The surface this binder covers is made of short stretches of helix and the loops beside them, and it mixes charged side chains with aromatic rings and exposed backbone. It belongs to a transcriptional regulator with an XRE-family helix-turn-helix domain, from Hyphomicrobiales. The binder is a 123-residue nanobody.

The target sequence, which may be one domain of the protein: MKSLKDWREGKGWNTQRLAEELGLDERSGAGTVWRWETGRSRPDADVVAKIAEITGGAVTAHDMHLTRLAFLQVKSPSAGVAA

The starting nanobody: QVQLQESGGGLVQAGGSLRLSCTASGRTSSDYGMGWFRQAPGKDREFVAAILLSDGDTDNAGSVKGRFTISRDNAKNTVYLQMNSLKPEDTAVYYCAAARDFYSTFPNEYRYWGQGTQVTVSS

Modelled complex:
């Protein structure tokens, strides 16, 4: 599994649980994780490193980069076949 | 404070179709994620499908992918679940739920819930 969402759901964790493991704010952390998982925002490098650590390397910096790129390609439909 | 009301449930033969509706009232807005969950007798509430009202982004449970489609009509404050190719294992009470700013496959991340509508699929 390469996506953060798939990894988290495979662990049986809701969005808030991953937010807690990443040290995010209790009120907004679940939404922040969701935005990262869907590619709506890009996590900073230190968060990407924590994700790789928490997931034991299953979700890498490259995986998070691909998630962000996929969102941007859908947002820009002139790219044609953006997935 | 948002109130949710489901409708459209009923009895249908296997292979048939139903469309469920969930109408929101109260302090509605486009920043909600809306989800459908279902609960069969003796089982926990299970994710079916979700949509973000602001941009129409959706997710479906693997067990209903290709058969069920969630959609929205923001002008009517309504979310739909089109259920095609129904099977007896789809029999359950279907619940509509809402959360602010995102959607989730986990029921405990939704603040507002409807009362549920029964769907029964006979073989």
């Amino acid at each position: 599994m390469k996506s953060l969402k798939d990894w988290r759901e495979g662990k049986g964790w809701n969005t808030q649980r991953l937010a807690e493991e990443l040290g995010l704010d209790e009120r907004s952390g679940a939404g922040t994780v969701w935005r990262w998982e869907t590619g709506r925002s890009r996590p900073d490098a230190d968060v990407v490193a924590k994700i790789a650590e928490i997931t034991g390397g299953a979700v890498t910096a490259h995986d998070m980069h691909l998630t962000r790129l996929a969102f941007l390609q859908v947002k820009s439909p002139s790219a044609g076949v953006a997935a | 404070q948002v109130q949710l009301q489901e409708s459209g449930g009923g009895l249908v033969q296997a292979g048939g179709s139903l469309r469920l509706s969930c109408t929101a009232s109260g302090r509605t807005s486009s920043d909600y994620g809306m989800g459908w969950f279902r609960q069969a007798p003796g089982k926990d509430r299970e994710f079916v499908a979700a949509i973000l009202l602001s941009d129409g982004d959706t997710d479906n449970a693997g067990s209903v992918k290709g058969r069920f489609t969630i959609s929205r009509d923001n002008a009517k404050n309504t979310v739909y679940l089109q259920m095609n190719s129904l099977k007896p294992e789809d029999t359950a009470v279907y619940y509509c739920a809402a959360a602010r700013d995102f959607y989730s496959t986990f029921p405990n991340e939704y603040r507002y819930w409807g009362q549920g509508t029964q769907v029964t699929v006979s073989s």

Residues are numbered sequentially along each chain, not by an antibody scheme. Every structure here, and every gain or loss in binding, is a computed prediction that no experiment has checked. Each variant is made from the best design so far, called the template, and is ranked against it.

We begin in the binder's CDR2 loop by changing aspartate 55 to glutamine. The aspartate forms a salt bridge with Arg40, in a loop of the target. This variant ranks far lower, and the prediction cannot place it on the target with confidence. Glutamine can make hydrogen bonds but has no charge, so the lost attraction to the arginine is the likely cause.

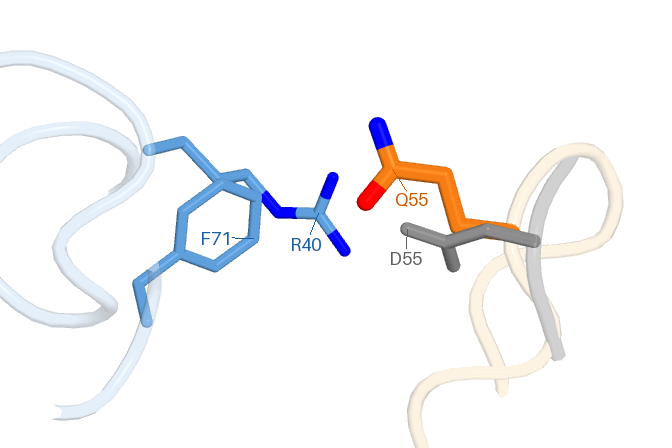
Aspartate 55 to glutamine, overlaid on the template's pose, with the old side chain in gray, the new one in orange and the target's Arg40 and Phe71 in blue. Here and below, any dashes link polar atoms that lie close in one sampled model; the text goes by what most predictions agree on, which may be fewer bonds.

Changing aspartate 55 to isoleucine puts a branched hydrocarbon in place of the same partner for Arg40. The result ranks lower, again without a reliable position on the target. Isoleucine offers the arginine neither a charge nor a hydrogen bond, though nothing explains why it costs less than glutamine.

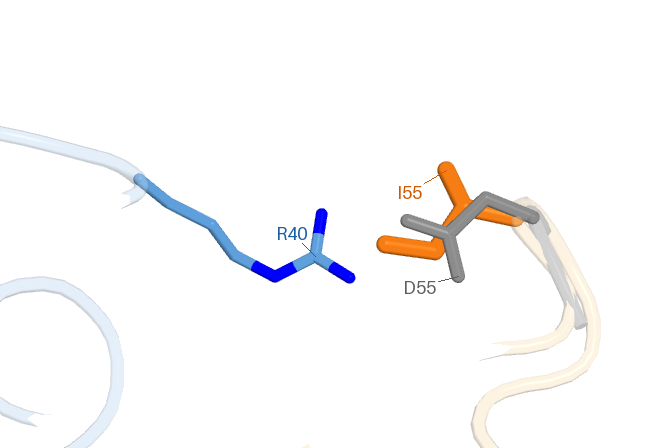
Aspartate 55 to isoleucine, overlaid on the template's pose near the target's Arg40.

Aspartate 55 to asparagine keeps nearly the shape of the side chain that pairs with Arg40, swapping its carboxylate for an amide. It ranks far lower, and its binding mode is uncertain. With size and shape almost constant, this is good evidence that the negative charge is what counts.

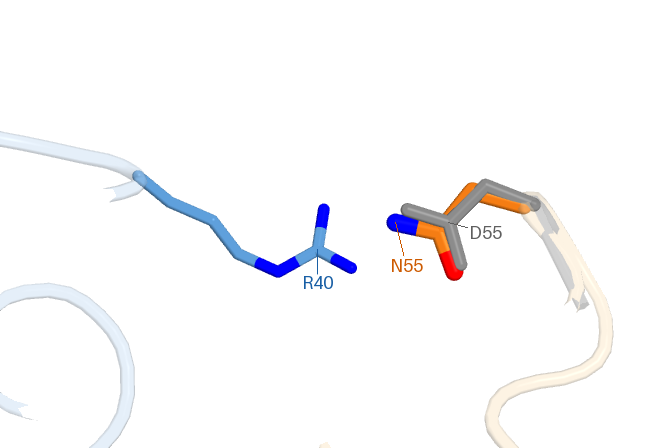
Aspartate 55 to asparagine, overlaid on the template's pose beside the target's Arg40.

In the binder's CDR3, the next change is phenylalanine 106 to valine. The ring lies against the target loop formed by Gly12, Trp13 and Asn14. The ranking falls a long way, and no dependable complex emerges. Valine is also hydrophobic, but is probably too short to cover the loop as a broad ring does.

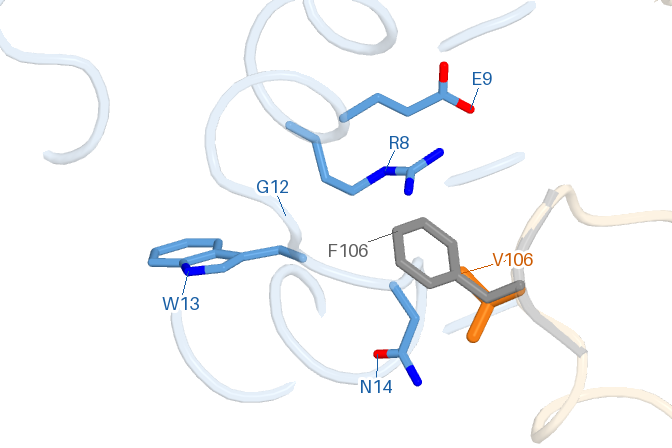
Phenylalanine 106 to valine, overlaid on the template's pose, with the target's Arg8, Glu9, Gly12, Trp13 and Asn14.

Phenylalanine 102 to alanine trims away another CDR3 ring, one that rests on the target's helical Ala30, Gly31 and Trp34. This variant ranks far below the template and cannot be positioned reliably. The target's small alanine and glycine leave room for a ring to lie close to the helix, and a lone methyl group presumably leaves that space empty.

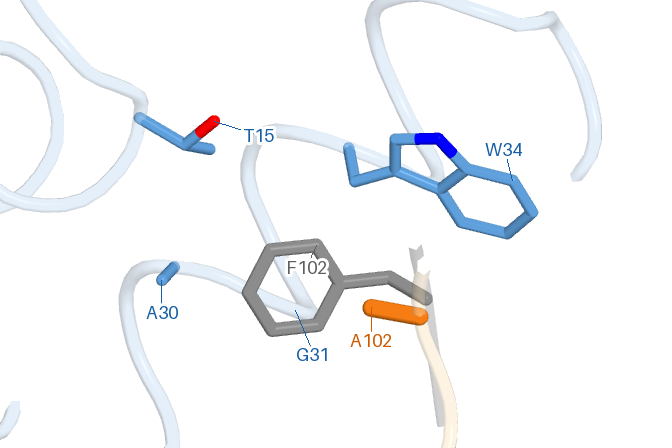
Phenylalanine 102 to alanine, overlaid on the template's pose, with the target's Thr15, Ala30, Gly31 and Trp34.

Next door, we have tyrosine 103 to leucine. The tyrosine leans against the target's Trp34 and also hydrogen-bonds to it through its own backbone. Leucine ranks far lower, with no trustworthy pose. Since it has the same backbone groups, the loss more likely comes from the side chain, which lacks a flat aromatic face to set against the tryptophan.

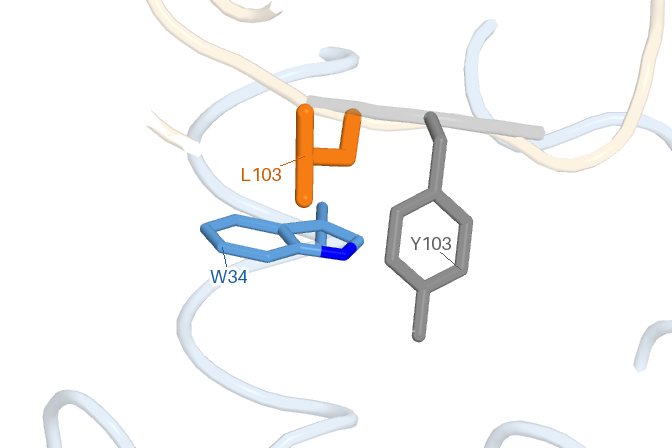
Tyrosine 103 to leucine, with the target's Trp34.

Back in CDR2, aspartate 55 to lysine reverses the charge of the residue that bridges to Arg40. It ranks far lower, and where it would sit is unclear. The salt bridge is no longer possible, and the two positive side chains may also repel each other.

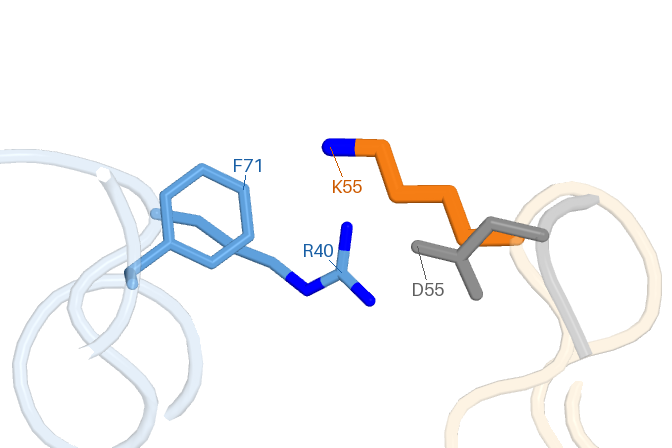
Aspartate 55 to lysine, overlaid on the template's pose, with the target's Arg40 and Phe71.

Glutamate 109 to histidine alters a CDR3 residue that nestles against the target's Asn14 and Thr15. The glutamate hydrogen-bonds to Thr15 and to the backbone of both Thr15 and Gln16. The variant ranks much lower and has no well-defined pose. Those target residues begin a helix, where exposed backbone NH groups typically welcome a carboxylate, and a mostly neutral ring is probably a poor substitute.

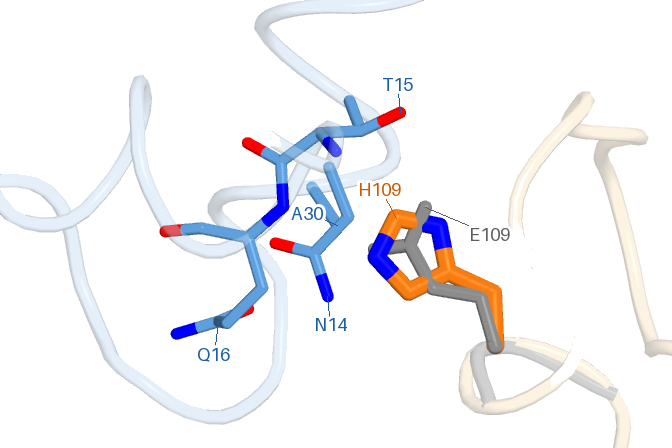
Glutamate 109 to histidine, overlaid on the template's pose, with the target's Asn14, Thr15, Gln16 and Ala30.

Phenylalanine 102 to tryptophan enlarges the ring that lies over Ala30, Gly31 and Trp34. It ranks lower, although by less than alanine does, and its placement is uncertain. Together, the two variants suggest that an aromatic ring is useful here and that phenylalanine's size suits the space better.

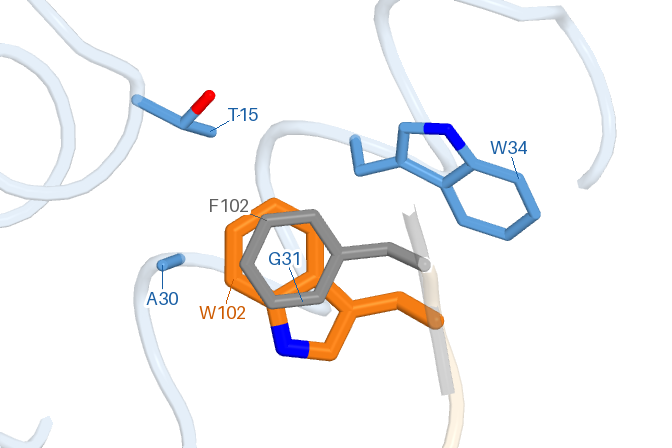
Phenylalanine 102 to tryptophan, with the target's Thr15, Ala30, Gly31 and Trp34.

Aspartate 57 to glutamate lengthens a CDR2 side chain that only grazes the target's Trp34 and Arg40. The longer acid ranks lower, and the prediction does not settle on a complex. The charge is the same, so the extra length may be awkward, but the contacts give no clear reason.

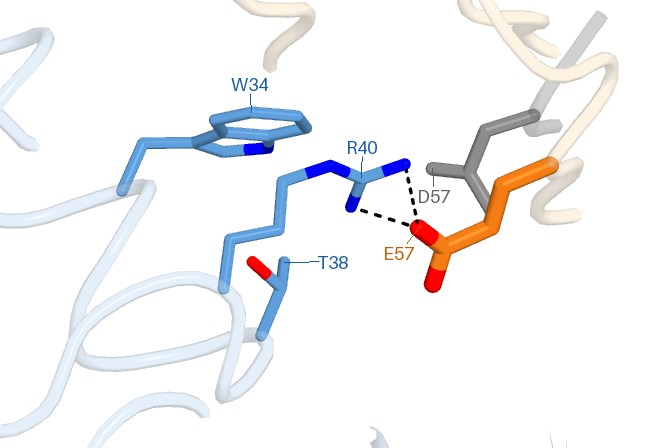
Aspartate 57 to glutamate, with the target's Trp34, Thr38 and Arg40.

Alanine 99 to valine adds bulk near the start of CDR3, at a position with no consistent contact with the target. This variant ranks higher and becomes the template. The valine makes no lasting contact either, so the interface does not explain the gain. One possibility is that it steadies the loop from within the nanobody.

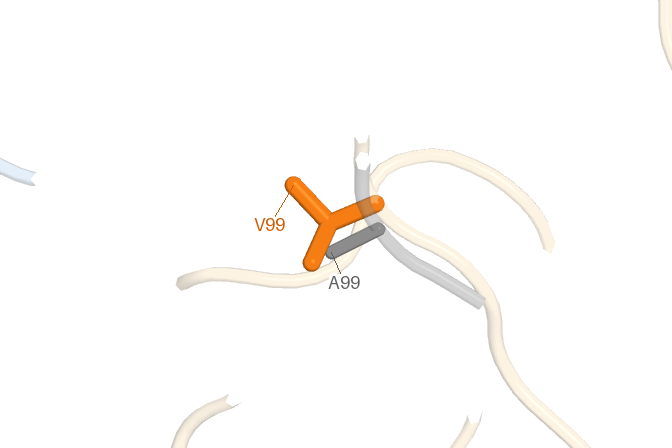
Alanine 99 to valine, with no target residue close enough to be drawn.

With Val99 in place, the next change is aspartate 101 to isoleucine. This CDR3 aspartate brushes the target's Trp34 and Arg35. The variant ranks lower than the new template. Isoleucine keeps only a faint contact with Trp34, which suggests that even a loosely placed negative charge near Arg35 is worth more than added hydrophobic surface.

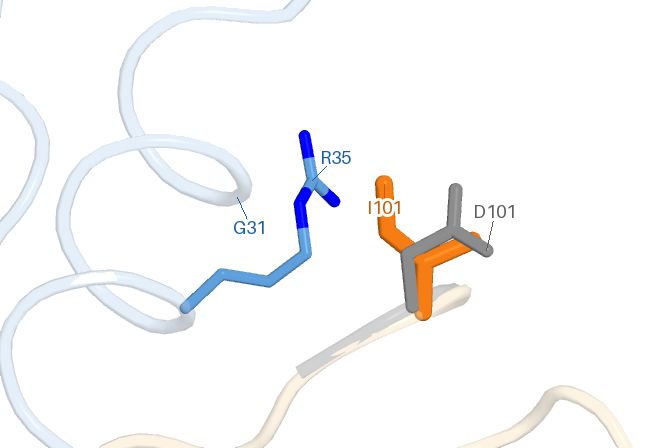
Aspartate 101 to isoleucine, with the target's Gly31 and Arg35.

Phenylalanine 106 to histidine puts a smaller, polar ring in place of the one covering Gly12, Trp13 and Asn14. It ranks lower. The histidine instead touches and hydrogen-bonds to the target's Glu9, and the whole binder shifts. In the new pose, the binder's Phe102 reaches Thr15, its Tyr103 hydrogen-bonds to Arg40, and its Glu109 forms a salt bridge with Arg8.

Meanwhile, the binder's Asp55 loses its bridge to Arg40, and its Thr105 and Asn108 lose their hydrogen bonds to Glu9 and Asn14, respectively. The new contacts apparently do not make up for the old ones.

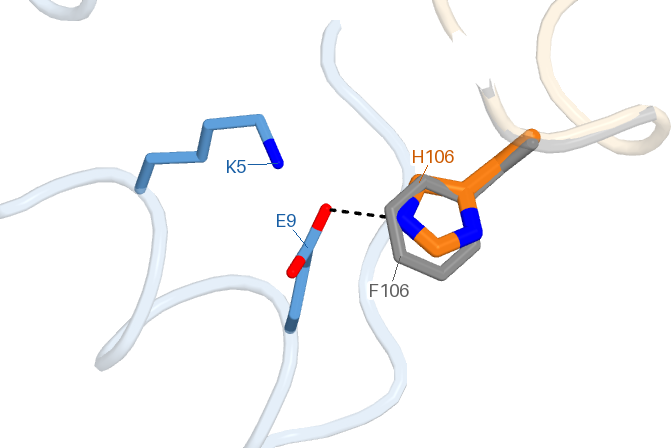
Phenylalanine 106 to histidine, with the earlier binder overlaid on the variant's pose and the target's Lys5 and Glu9 drawn.

Leucine 52 to valine shortens a CDR2 side chain that sits against the target's Trp34. Valine ranks higher, and it joins Val99 in the template. It still rests on Trp34, so the contacts alone do not account for the improvement. A compact side chain with fewer conformations may simply fit more easily beside the tryptophan.

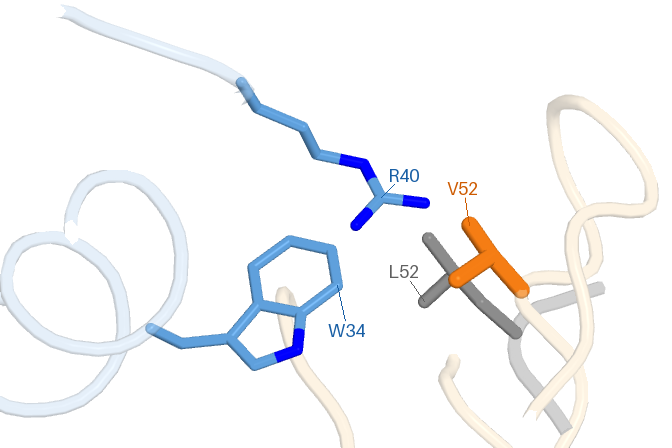
Leucine 52 to valine, with the target's Trp34 and Arg40.

Phenylalanine 106 to tyrosine adds a hydroxyl to the ring lying along Gly12, Trp13 and Asn14. The variant ranks below the template. Tyrosine covers the same residues and even gains a hydrogen bond to the backbone of Trp13. That bond may not repay the cost of taking the hydroxyl out of water. As with histidine, a more polar ring finds a partner without improving the design.

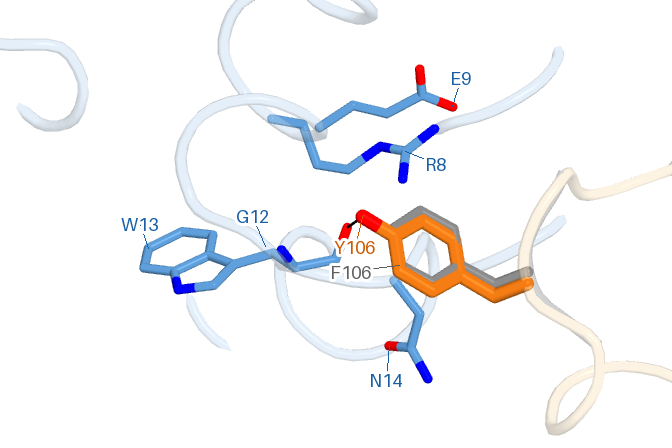
Phenylalanine 106 to tyrosine, with the target's Arg8, Glu9, Gly12, Trp13 and Asn14.

Aspartate 57 to glycine removes the side chain altogether. In the current template, this aspartate has come to form a salt bridge with the target's Arg40. The variant ranks higher, so Gly57 is carried forward with Val52 and Val99. Glycine makes only a glancing contact with Arg40, while elsewhere the binder's Asp101 gains a salt bridge with the target's Arg35.

Asp55 already pairs with Arg40, so a second acid may add little, and glycine may let the loops settle more comfortably. That reading also fits the poorer showing of the longer glutamate here.

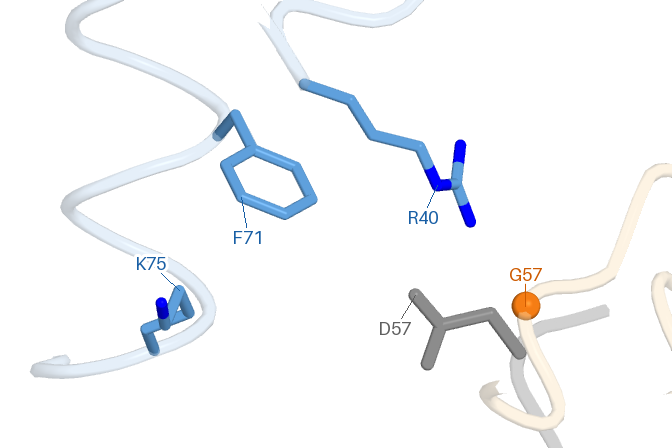
Aspartate 57 to glycine, with the target's Arg40, Phe71 and Lys75.

Tyrosine 103 to histidine puts a smaller aromatic ring in place of the one pressed against Trp34. This change ranks far lower. Histidine hardly reaches the tryptophan, and the bridge between the binder's Asp101 and the target's Arg35 disappears. With the leucine result, this suggests that the position needs a ring that is broad as well as aromatic.

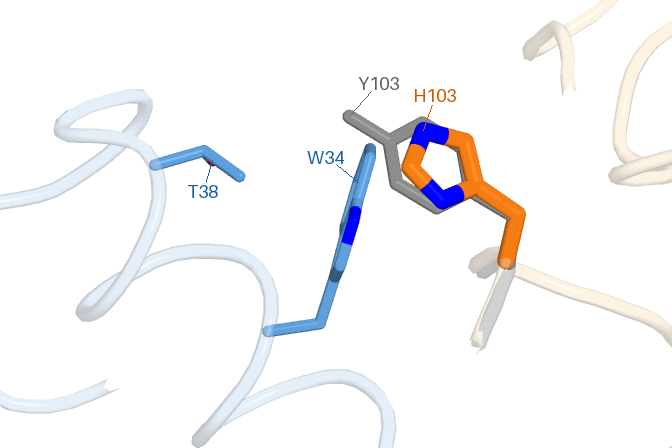
Tyrosine 103 to histidine, with the target's Trp34 and Thr38.

Aspartate 55 to tryptophan replaces the acid still paired with Arg40 by a large ring system. It ranks far lower, with no convincing arrangement on the target. Tryptophan can stack against arginine, but here that does not seem to replace the negative charge, which every substitute tried at this position lacks.

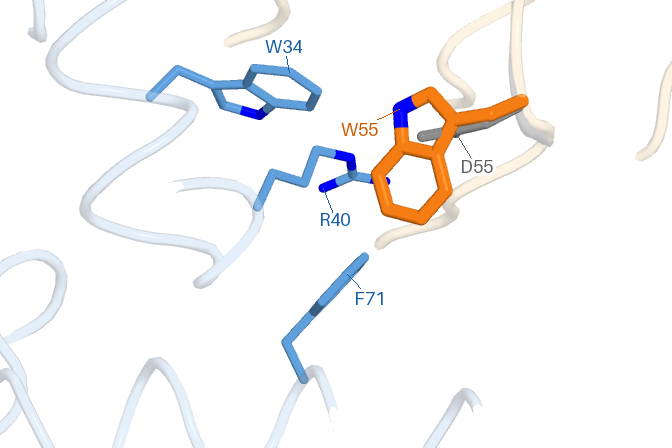
Aspartate 55 to tryptophan, overlaid on the template's pose, with the target's Trp34, Arg40 and Phe71.

The best design overall therefore combines alanine 99 to valine, leucine 52 to valine and aspartate 57 to glycine. It ranks far higher than the starting nanobody, and its interface is predicted with confidence.

Its sequence is: QVQLQESGGGLVQAGGSLRLSCTASGRTSSDYGMGWFRQAPGKDREFVAAIVLSDGGTDNAGSVKGRFTISRDNAKNTVYLQMNSLKPEDTAVYYCAAVRDFYSTFPNEYRYWGQGTQVTVSS

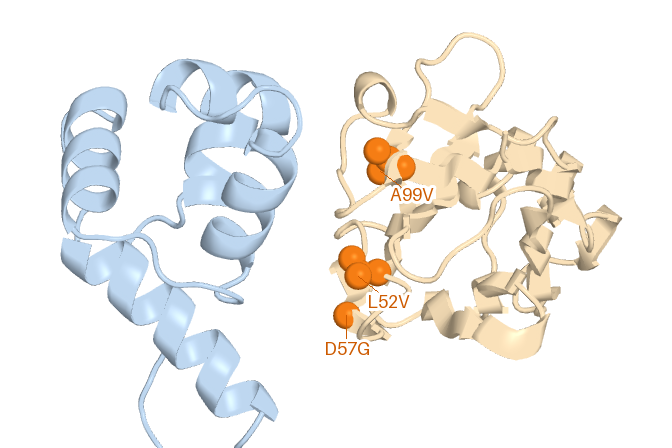
The whole final complex, with the target in pale blue, the binder in pale orange and the side chains that differ from the start as orange spheres.

For this target, the predictions favor aromatic rings of the right size, flanked by well-placed acids. The binder's Phe102 covers the target's Ala30, Gly31 and Trp34, while Tyr103 and a compact Val52 also meet Trp34. Phe106 lies across the target's Glu9 and its loop from Gly12 to Asn14. Among the acids, the binder's Asp55 pairs with Arg40, Asp101 with Arg35, and Glu109 with the start of the helix at Thr15 and Gln16. The binder's Asp59, Thr105 and Asn108 add polar links to Lys5, Glu9 and Asn14, respectively, though their importance is untested.

The predictions argue against removing the charge at binder positions 55, 101 or 109, shrinking any of the three rings, enlarging the one at 102 or making the one at 106 more polar. They favor leaving those anchors in place and adjusting their surroundings, with valine at 52 and 99 and glycine rather than an acid at 57.